# A nanobody against FlgN, side chain by side chain

The target is the FlgN protein from Eubacteriales: MSTLAELGEEYLAASVRLRLGIERLEARLATLERAEERLALEHDLRLLRQMQRETREVGEFVRHYYERGYYRNRKYTL

The starting nanobody, numbered sequentially rather than by an antibody scheme, is: DVQLVESGGGLVQPGGSLRLSCAASGFELIDYPHGWFRQAPGKEREFIGGIFGGDDFRYYAVSVKGRFTISRDNSKNTLYLQMNSLRPEDTAVYYCAAFDLEAEDSVGLYAYWGQGTLVTVSS

Modelled complex:
Amino acid sequence: MSTLAELGEEYLAASVRLRLGIERLEARLATLERAEERLALEHDLRLLRQMQRETREVGEFVRHYYERGYYRNRKYTL
Amino acid sequence: DVQLVESGGGLVQPGGSLRLSCAASGFELIDYPHGWFRQAPGKEREFIGGIFGGDDFRYYAVSVKGRFTISRDNSKNTLYLQMNSLRPEDTAVYYCAAFDLEAEDSVGLYAYWGQGTLVTVSS
């Protein structure tokens, strides 16, 4: 069972994994010499960056909602 | 080997529905980021929604939210896309894909794409 906080953290964790993979592929792009291979990787990177951005935005939205609820219920924060 | 196969595309009238399937073999979808993409004529391919690994959380692009539903059957290693309230602007080739982003010594593929299935929404 997932709370909003757990849901937000899962999305943010997924976005971090996507970012790390994207950075690895960006490094690979710098070493590719064939134009067709570079074009294909650039195309895939654009899609992966879209996935990463949207995943992060959902995680931040849910986390922001959690933070508002967290402030209202301070007695559980210790 | 590794393969993704989309099926279920076709011609449908506006307001209609279609269900697409993506059968994966050679790897488990649950182990990788994966989802549905589409490419309309003359446009760049775009991400429309996915399931991230082993969790059950679905994400949808704003343009399809509320109309499309993604599901996965792990016993069949198959990803599904239920498309409802279809519009002419949903006309596209629909692809599923999975990404192996943690392979460190791979000299080959980092992205696995299906061949696509055409959905045409026309009155």
């Amino acid at each position: 069972m997932s709370t909003l906080a757990e849901l937000g953290e899962e999305y943010l964790a997924a976005s971090v994994r996507l970012r790390l993979g994207i950075e690895r592929l960006e490094a690979r792009l710098a070493t590719l010499e064939r134009a067709e291979e570079r074009l294909a990787l650039e195309h895939d990177l654009r899609l992966l960056r879209q996935m990463q951005r949207e995943t992060r935005e959902v995680g931040e939205f849910v986390r922001h909602y959690y933070e508002r609820g967290y402030y209202r219920n301070r007695k559980y924060t210790l | 080997d590794v393969q993704l196969v989309e099926s279920g595309g076709g011609l449908v009238q506006p307001g209609g529905s279609l269900r697409l399937s993506c059968a994966a073999s050679g790897f488990e979808l649950i182990d990788y980021p994966h989802g549905w993409f589409r490419q309309a004529p003359g446009k760049e391919r775009e991400f429309i929604g996915g399931i991230f690994g082993g969790d059950d959380f679905r994400y949808y692009a704003v343009s399809v939210k509320g109309r499309f539903t993604i599901s996965r059957d792990n016993s069949k290693n198959t990803l599904y896309l239920q498309m409802n309230s279809l519009r002419p602007e949903d006309t596209a080739v629909y692809y599923c894909a999975a990404f192996d982003l943690e392979a460190e010594d791979s000299v080959g593929l980092y992205a696995y794409w299906g061949q696509g299935t055409l959905v045409t929404v026309s009155s």

Every structure and every shift in binding described here is a computed prediction that no experiment has checked.

## CDR3 and its neighbouring loops

Would we expect the Ala103→Gly mutant to bind less well than the starting design? Yes, weaker binding is expected. Ala103, in the binder's CDR3, has no lasting contact with FlgN, yet the mutant cannot be placed reliably on the target. Contacts do not explain this, though glycine may make the loop too flexible.

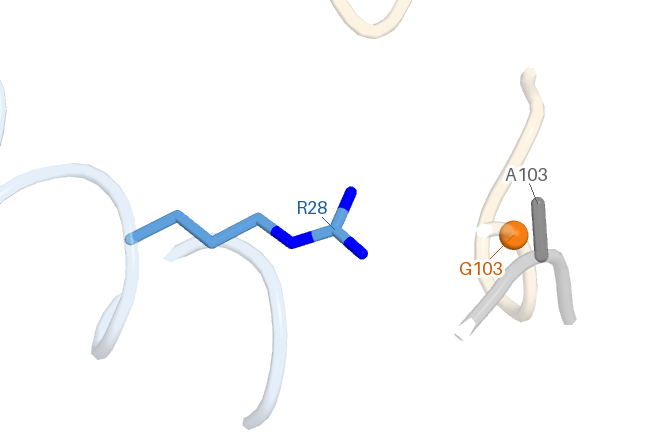
Ala103→Gly is shown with target Arg28, with the old side chain in gray, the new in orange and the target in blue. In every panel, a dashed line is a polar contact in that particular model; the text follows the consensus of the predictions, so the two can differ.

Does Pro33→Phe + Arg58→Thr + Ala103→Ser reduce affinity? No, it raises the predicted affinity, and this mutant becomes the current lead. In CDR1, Pro33 lies against target Leu18, whereas Phe33 reaches target Met51, a good partner for an aromatic ring. Position 58 in CDR2 gives up a backbone hydrogen bond to target Tyr11, and Ser103 only grazes target Arg24. Elsewhere, binder Phe47 leaves target Gln50, while binder Phe52 and Asp55 engage target Arg17, the latter through a salt bridge. The replacements arrive together, so none can claim the gain alone.

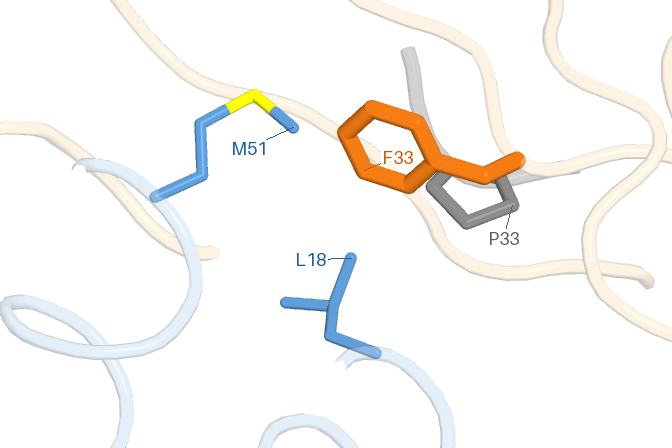
Pro33→Phe is shown with target Leu18 and Met51.

Is Leu101→Ser + Glu102→Trp good or bad for binding? Very bad, by prediction. In the current lead's CDR3, Leu101 rests on target Gly21 and Leu48 and makes a backbone hydrogen bond to target Arg24, while Glu102 pairs with target Arg17. The mutant has no dependable binding geometry. A helical glycine leaves a hollow that leucine can fill and serine probably cannot, but the bulky, uncharged tryptophan could also be responsible.

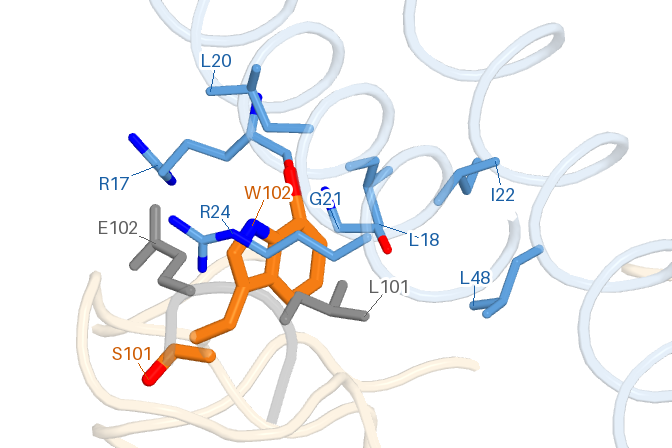
Leu101→Ser + Glu102→Trp appears among target residues including Arg17, Gly21, Arg24 and Leu48.

Is Phe99→Tyr + Gly108→Arg expected to bind less well than the current lead? No, comparable binding is predicted, and the current lead stays. Either ring at CDR3 position 99 sits against target Asp44 and Leu48. Position 108 keeps its hydrogen bond to target Arg28, plausibly because a backbone bond can survive a change of side chain. Some nearby contacts drop out, including that of binder Leu101 with target Leu48, at no evident net cost.

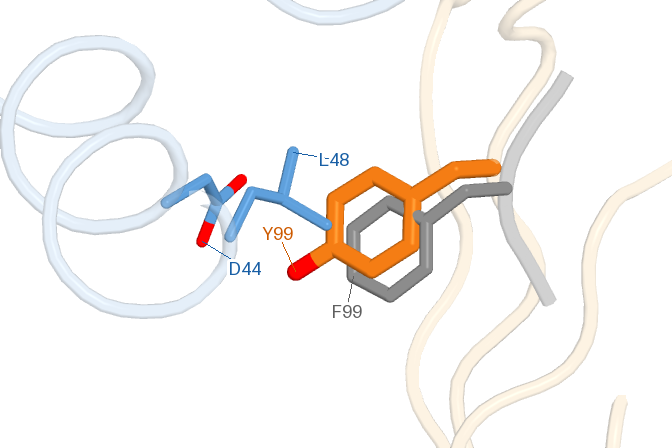
Phe99→Tyr is drawn beside target Asp44 and Leu48.

Does Tyr110→Phe lower affinity? No, the computed affinity stays about where it is. Binder Tyr110, in CDR3, lies against target Leu25, Arg28, Leu41 and Asp44, and hydrogen-bonds to that aspartate. Phenylalanine, which lacks the hydroxyl, loses the bond and the Arg28 contact but keeps the rest. This suggests that the ring matters more than the hydroxyl. The current lead keeps its tyrosine.

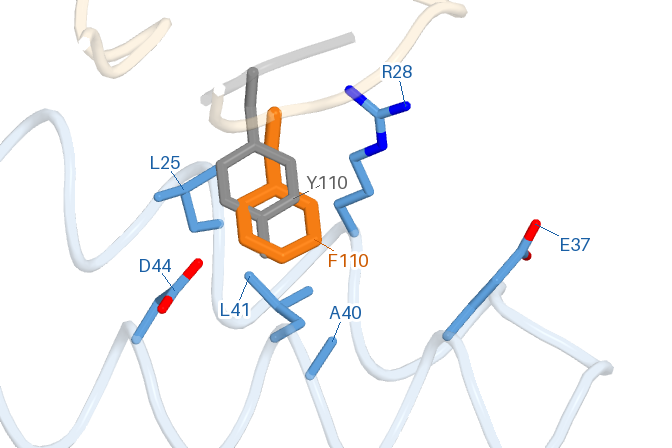
Tyr110→Phe is shown with target residues including Leu25, Arg28, Leu41 and Asp44.

## Around target Arg17

Good or bad for binding: Phe52→Met + Asp55→Tyr, both in CDR2? Neither, according to the prediction, and the pair is not kept. Methionine preserves the contacts of Phe52 with target Ala14 and Arg17 but misses target Leu18, which binder Phe33 now covers. Tyr55 trades the salt bridge with target Arg17 for packing against target Glu10. The new contacts may roughly repay the lost ones.

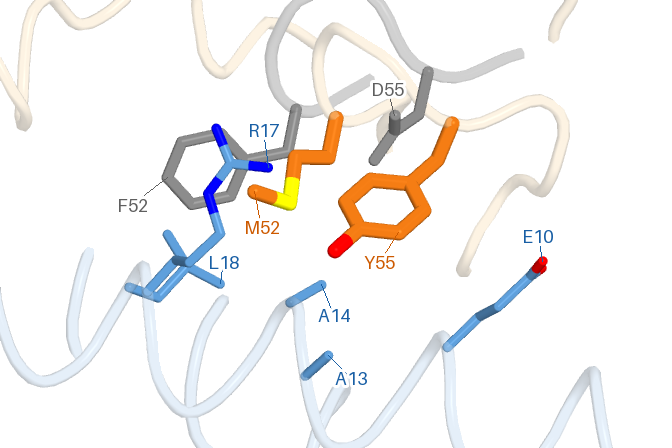
Phe52→Met + Asp55→Tyr appears with target Glu10, Ala13, Ala14, Arg17 and Leu18.

Would we expect the charge reversal Glu102→Arg to bind less well than the current lead? No, similar binding is expected. The salt bridge to target Arg17 disappears, and the new arginine merely brushes target Arg24. That bridge seems dispensable here, as can happen when water solvates the separate charges nearly as well as they stabilize each other. Glu102 remains in the current lead.

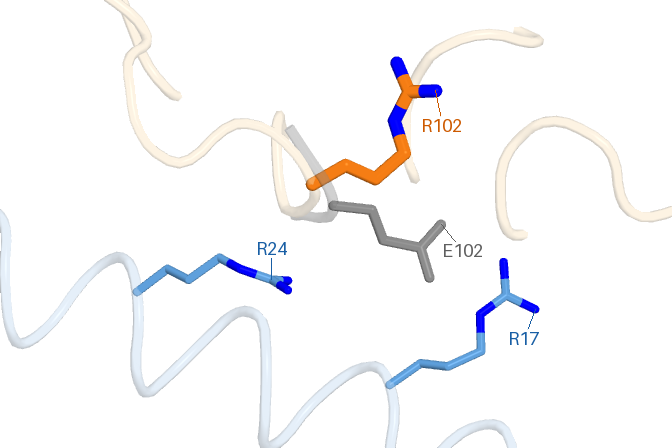
Glu102→Arg is drawn with target Arg17 and Arg24.

Does Phe52→Lys reduce affinity? Yes, it reduces the predicted affinity. Phe52 covers target Ala14, Arg17 and Leu18, whereas lysine keeps the packing only at Ala14 and brings a positive charge close to that arginine. The salt bridge from binder Asp55 also goes, and binder Phe33 and Phe37 leave target Met51. Since methionine is tolerated in the earlier pair, the likely problem is charge in a spot suited to a nonpolar side chain, more than the missing ring.

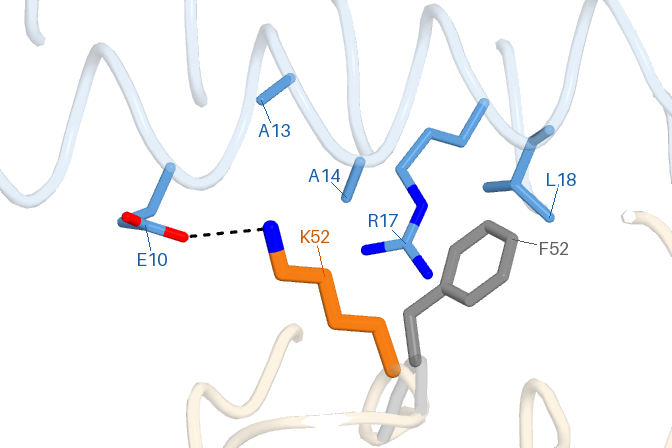
Phe52→Lys is shown with target Glu10, Ala13, Ala14, Arg17 and Leu18.

## The nonpolar contacts of CDR2 and CDR3

Is Phe52→Leu + Leu101→Val + Tyr110→Ala good or bad for binding? Bad, with a large predicted loss and no trustworthy bound arrangement. Each replacement shrinks a side chain that lies on the target: Phe52 at FlgN's Ala14, Arg17 and Leu18, Leu101 at its Gly21 and Leu48, and Tyr110 around its Leu25 and Leu41. All the new residues are nonpolar, so size and shape probably matter too, although we cannot apportion the damage.

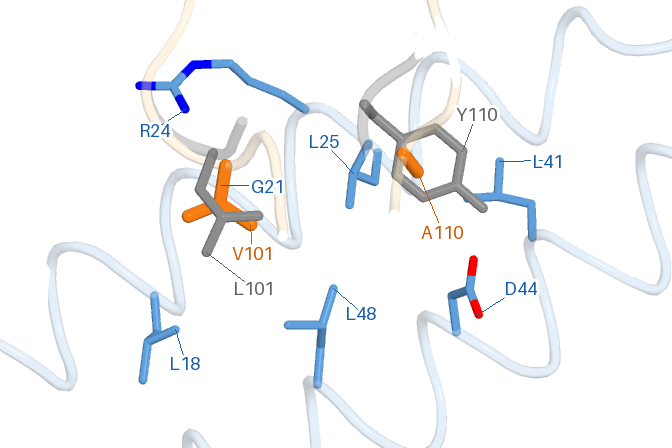
Leu101→Val + Tyr110→Ala appears with target residues including Gly21, Leu25, Leu41 and Leu48.

Is the Phe99→Gly mutant expected to bind less well than the current lead? Yes, it is predicted to bind far less well. The ring that meets target Asp44 and Leu48 is gone, and the modelled nanobody no longer settles convincingly on FlgN. This time a single replacement is responsible. Glycine probably leaves a cavity, and it may also loosen the base of CDR3.

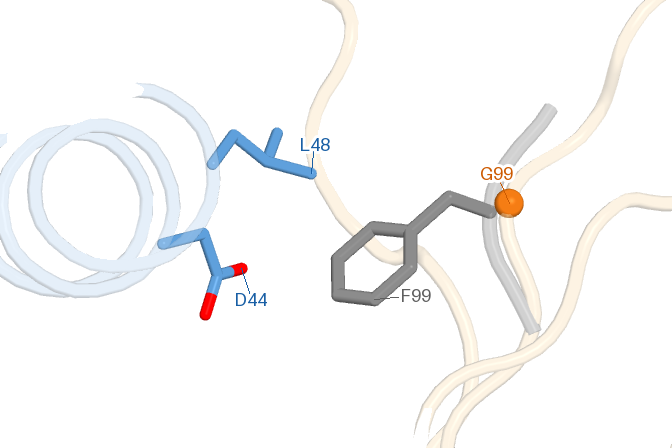
Phe99→Gly is laid onto the earlier design's pose, beside target Asp44 and Leu48.

Does Glu102→Asp + Tyr110→Ala cost affinity? Yes, the predicted affinity falls sharply, and the binder's placement becomes uncertain. Aspartate shortens the side chain that pairs with target Arg17, and alanine removes the ring from target Leu25, Arg28, Leu41 and Asp44. Because position 102 tolerates even a charge reversal, suspicion falls on Ala110, although that replacement is not tested alone.

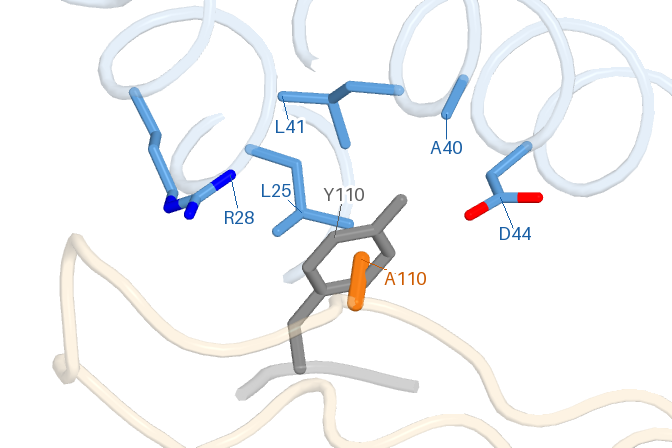
Tyr110→Ala is drawn with target Leu25, Arg28, Ala40, Leu41 and Asp44.

Good or bad for binding: Tyr59→Val? Neither, as modelled, so the current lead is unchanged. This CDR2 tyrosine spans target Tyr11, Ala14, Leu18 and Thr55. Valine holds on to Tyr11 and Thr55, while binder Phe33 picks up target Leu18. Perhaps this ring can be spared because a neighbour covers some of the surface it vacates.

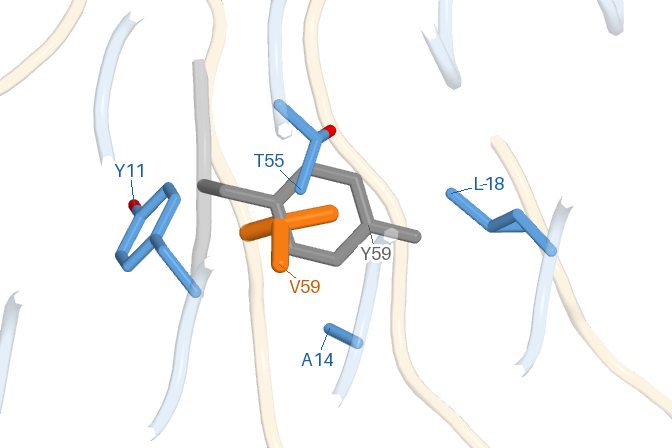
Tyr59→Val is shown with target Tyr11, Ala14, Leu18 and Thr55.

Should we expect Phe57→Val + Glu102→Ala + Gly108→Asn to bind less well than the current lead? Yes, much weaker binding is expected. Before the change, Phe57 in CDR2 leans on target Glu10, Glu102 pairs with target Arg17, and Gly108 makes its backbone bond to target Arg28. Afterwards there is no reliable complex to inspect. Positions 102 and 108 have each accepted arginine, which points tentatively to the lost ring at 57, but asparagine or the combination could be at fault.

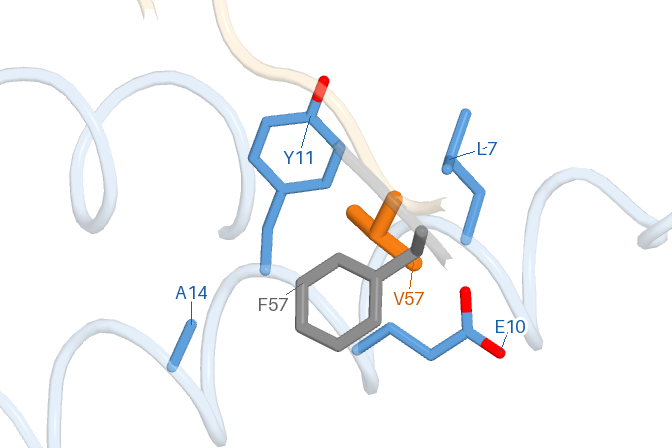
Phe57→Val appears with target Leu7, Glu10, Tyr11 and Ala14.

Does Phe99→Thr reduce affinity? Yes, the computed reduction is large, and again no clear binding geometry emerges. Threonine is short, branched and polar, a poor substitute for a ring lying against target Asp44 and Leu48. It lacks glycine's flexibility yet fares similarly, so missing bulk is the simpler explanation for both mutants.

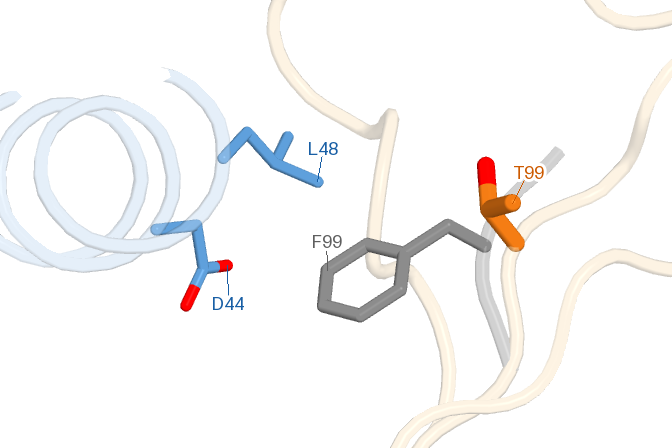
Phe99→Thr is laid onto the earlier design's pose, with target Asp44 and Leu48.

## Around target Arg28, Arg17 and Asp44

Is Ser106→Asp good or bad for binding? It is predicted to be neither, and serine stays. An acid near target Arg28 might seem attractive, but this CDR3 position makes the same backbone hydrogen bond as before and gains no salt bridge. Farther off, binder Phe33 takes over from Phe52 at target Arg17 and Leu18, and binder Asp55 loses its salt bridge.

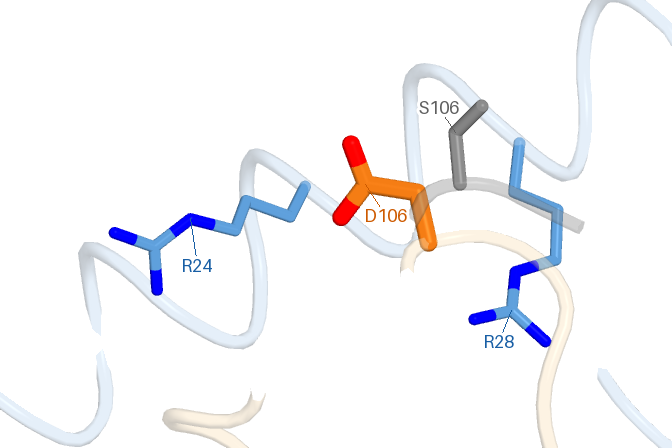
Ser106→Asp is drawn with target Arg24 and Arg28.

Is the Asp55→Glu mutant expected to bind less well than the current lead? No, better binding is predicted, and this mutant becomes the current lead. Both acids form a salt bridge with target Arg17, and the only other contact change is that binder Leu101 leaves target Leu48. The contacts therefore do not account for the gain. Glutamate's extra methylene may let the charges meet with less strain.

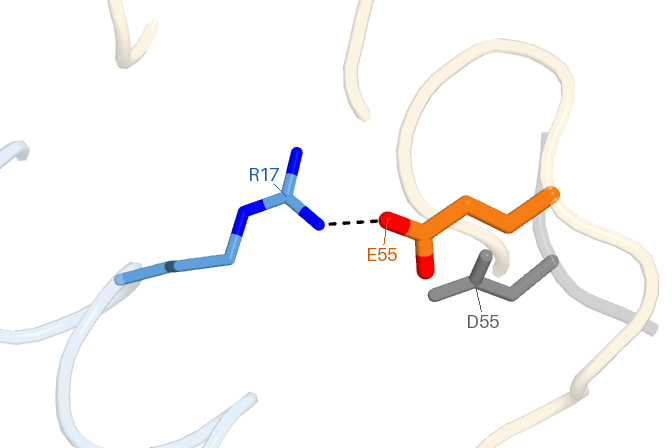
Asp55→Glu is shown beside target Arg17.

Does Phe99→Tyr, made alone in this new lead, reduce affinity? Yes, it greatly reduces the predicted affinity. Tyr99 gains a hydrogen bond to target Asp44 but loses contact with target Leu48. Over in CDR2, Glu55 parts from target Arg17, Phe57 shifts from target Leu7 to Ala14, and Tyr59 leaves that alanine. Accommodating the hydroxyl may displace the binder. The earlier mutant with Tyr99 is tolerated, but it also carries Arg108 and Asp55, so the effect appears to depend on the surrounding sequence.

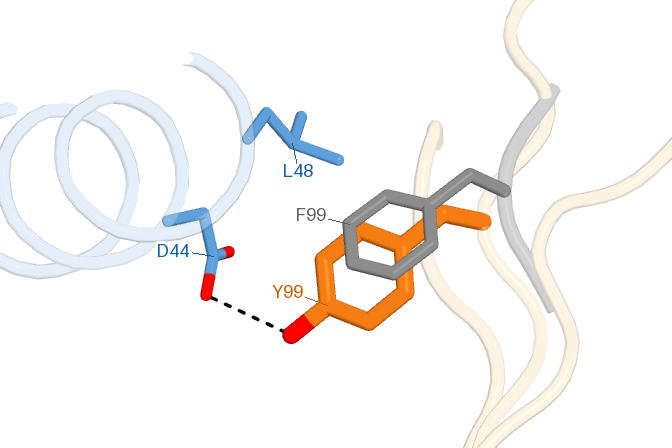
Phe99→Tyr appears with target Asp44 and Leu48.

Good or bad for binding: Thr58→Arg + Tyr110→His? Good, by prediction, and both enter the current lead. Arg58, the starting residue, only skims target Tyr11, as threonine does. His110 gives up target Leu25 but still lies against target Leu41 and Asp44 and hydrogen-bonds to the aspartate, while binder Leu101 regains target Leu48. A compact polar ring may suit this partly charged patch, though its share of the gain cannot be separated from that of Arg58.

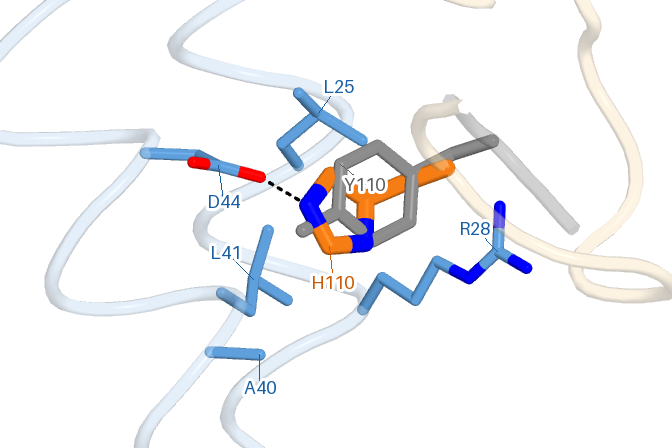
Tyr110→His is drawn with target Leu25, Arg28, Ala40, Leu41 and Asp44.

Would we expect Arg58→Thr + Val107→Asp + Gly108→Asp to bind less well than the current lead? Yes, far weaker binding is expected. Thr58 gains a backbone hydrogen bond to target Tyr11, but neither new CDR3 acid forms a salt bridge with target Arg28: position 107 still hardly reaches it, and 108 keeps its backbone bond. Despite some added contacts elsewhere, binder Glu55 loses target Arg17 and binder Val62 loses its backbone bond to target Glu54. Adjacent unpaired acids may disturb the loop, but no single replacement is isolated.

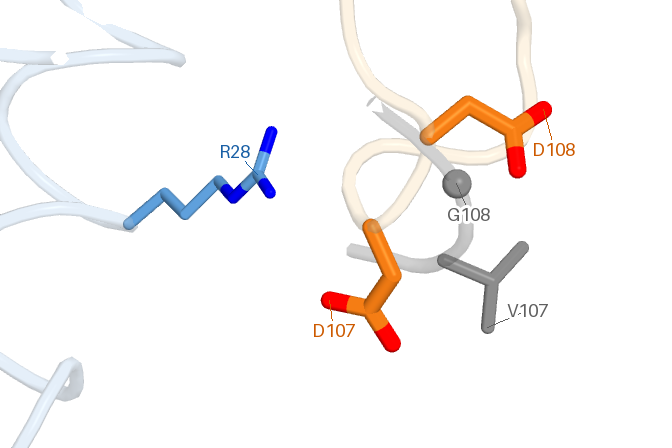
Val107→Asp + Gly108→Asp is shown with target Arg28.

## The whole interface

The best design of the series is: DVQLVESGGGLVQPGGSLRLSCAASGFELIDYFHGWFRQAPGKEREFIGGIFGGEDFRYYAVSVKGRFTISRDNSKNTLYLQMNSLRPEDTAVYYCAAFDLESEDSVGLHAYWGQGTLVTVSS

It differs from the start by Pro33→Phe + Asp55→Glu + Ala103→Ser + Tyr110→His, with position 58 back at arginine. It is predicted to bind far better than the starting nanobody, and its interface is modelled with moderate confidence.

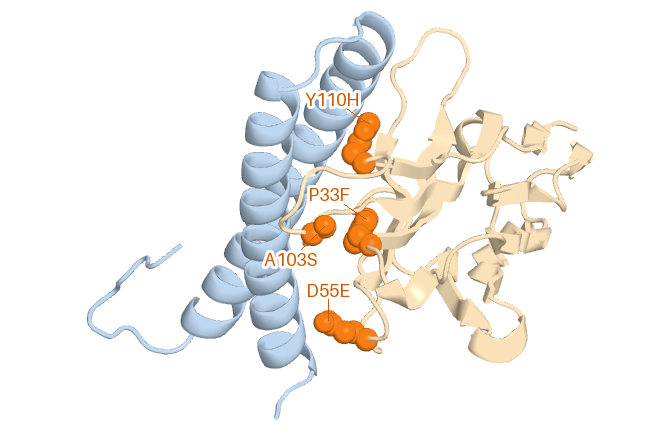
The final complex shows FlgN in pale blue and the binder in pale orange, with the side chains that differ from the start as orange spheres.

What, then, does this helical surface want from a binder? In CDR3, the predictions favor phenylalanine at 99, against target Asp44 and Leu48, and a ring at 110, against target Leu41 and Asp44. Tyrosine and phenylalanine perform alike at 110, and histidine appears in the best design. The predictions also favor keeping Leu101 over target Gly21 and, in CDR2, Phe57 against target Leu7, Glu10 and Tyr11, although both are changed only in combined mutants. Position 52 suits a sizeable nonpolar side chain. Binder Phe33, Phe37 and Phe47 gather around target Met51, and framework Trp113 meets target Asp44 and Leu47, though of these only position 33 is varied.

Among the charges, the predictions favor glutamate over aspartate at binder position 55, facing target Arg17. Binder positions 59, 102 and 106 each accept a substantial change with little computed effect.

The predictions argue against small residues at 99 or 110, lysine at 52 and glycine at 103, and they make tyrosine at 99 a risk. Acids placed near target Arg28 bring no predicted benefit in the mutants tried. Overall, the predictions favor preserving the large side chains that fit against the helices and refining the polar contacts around them.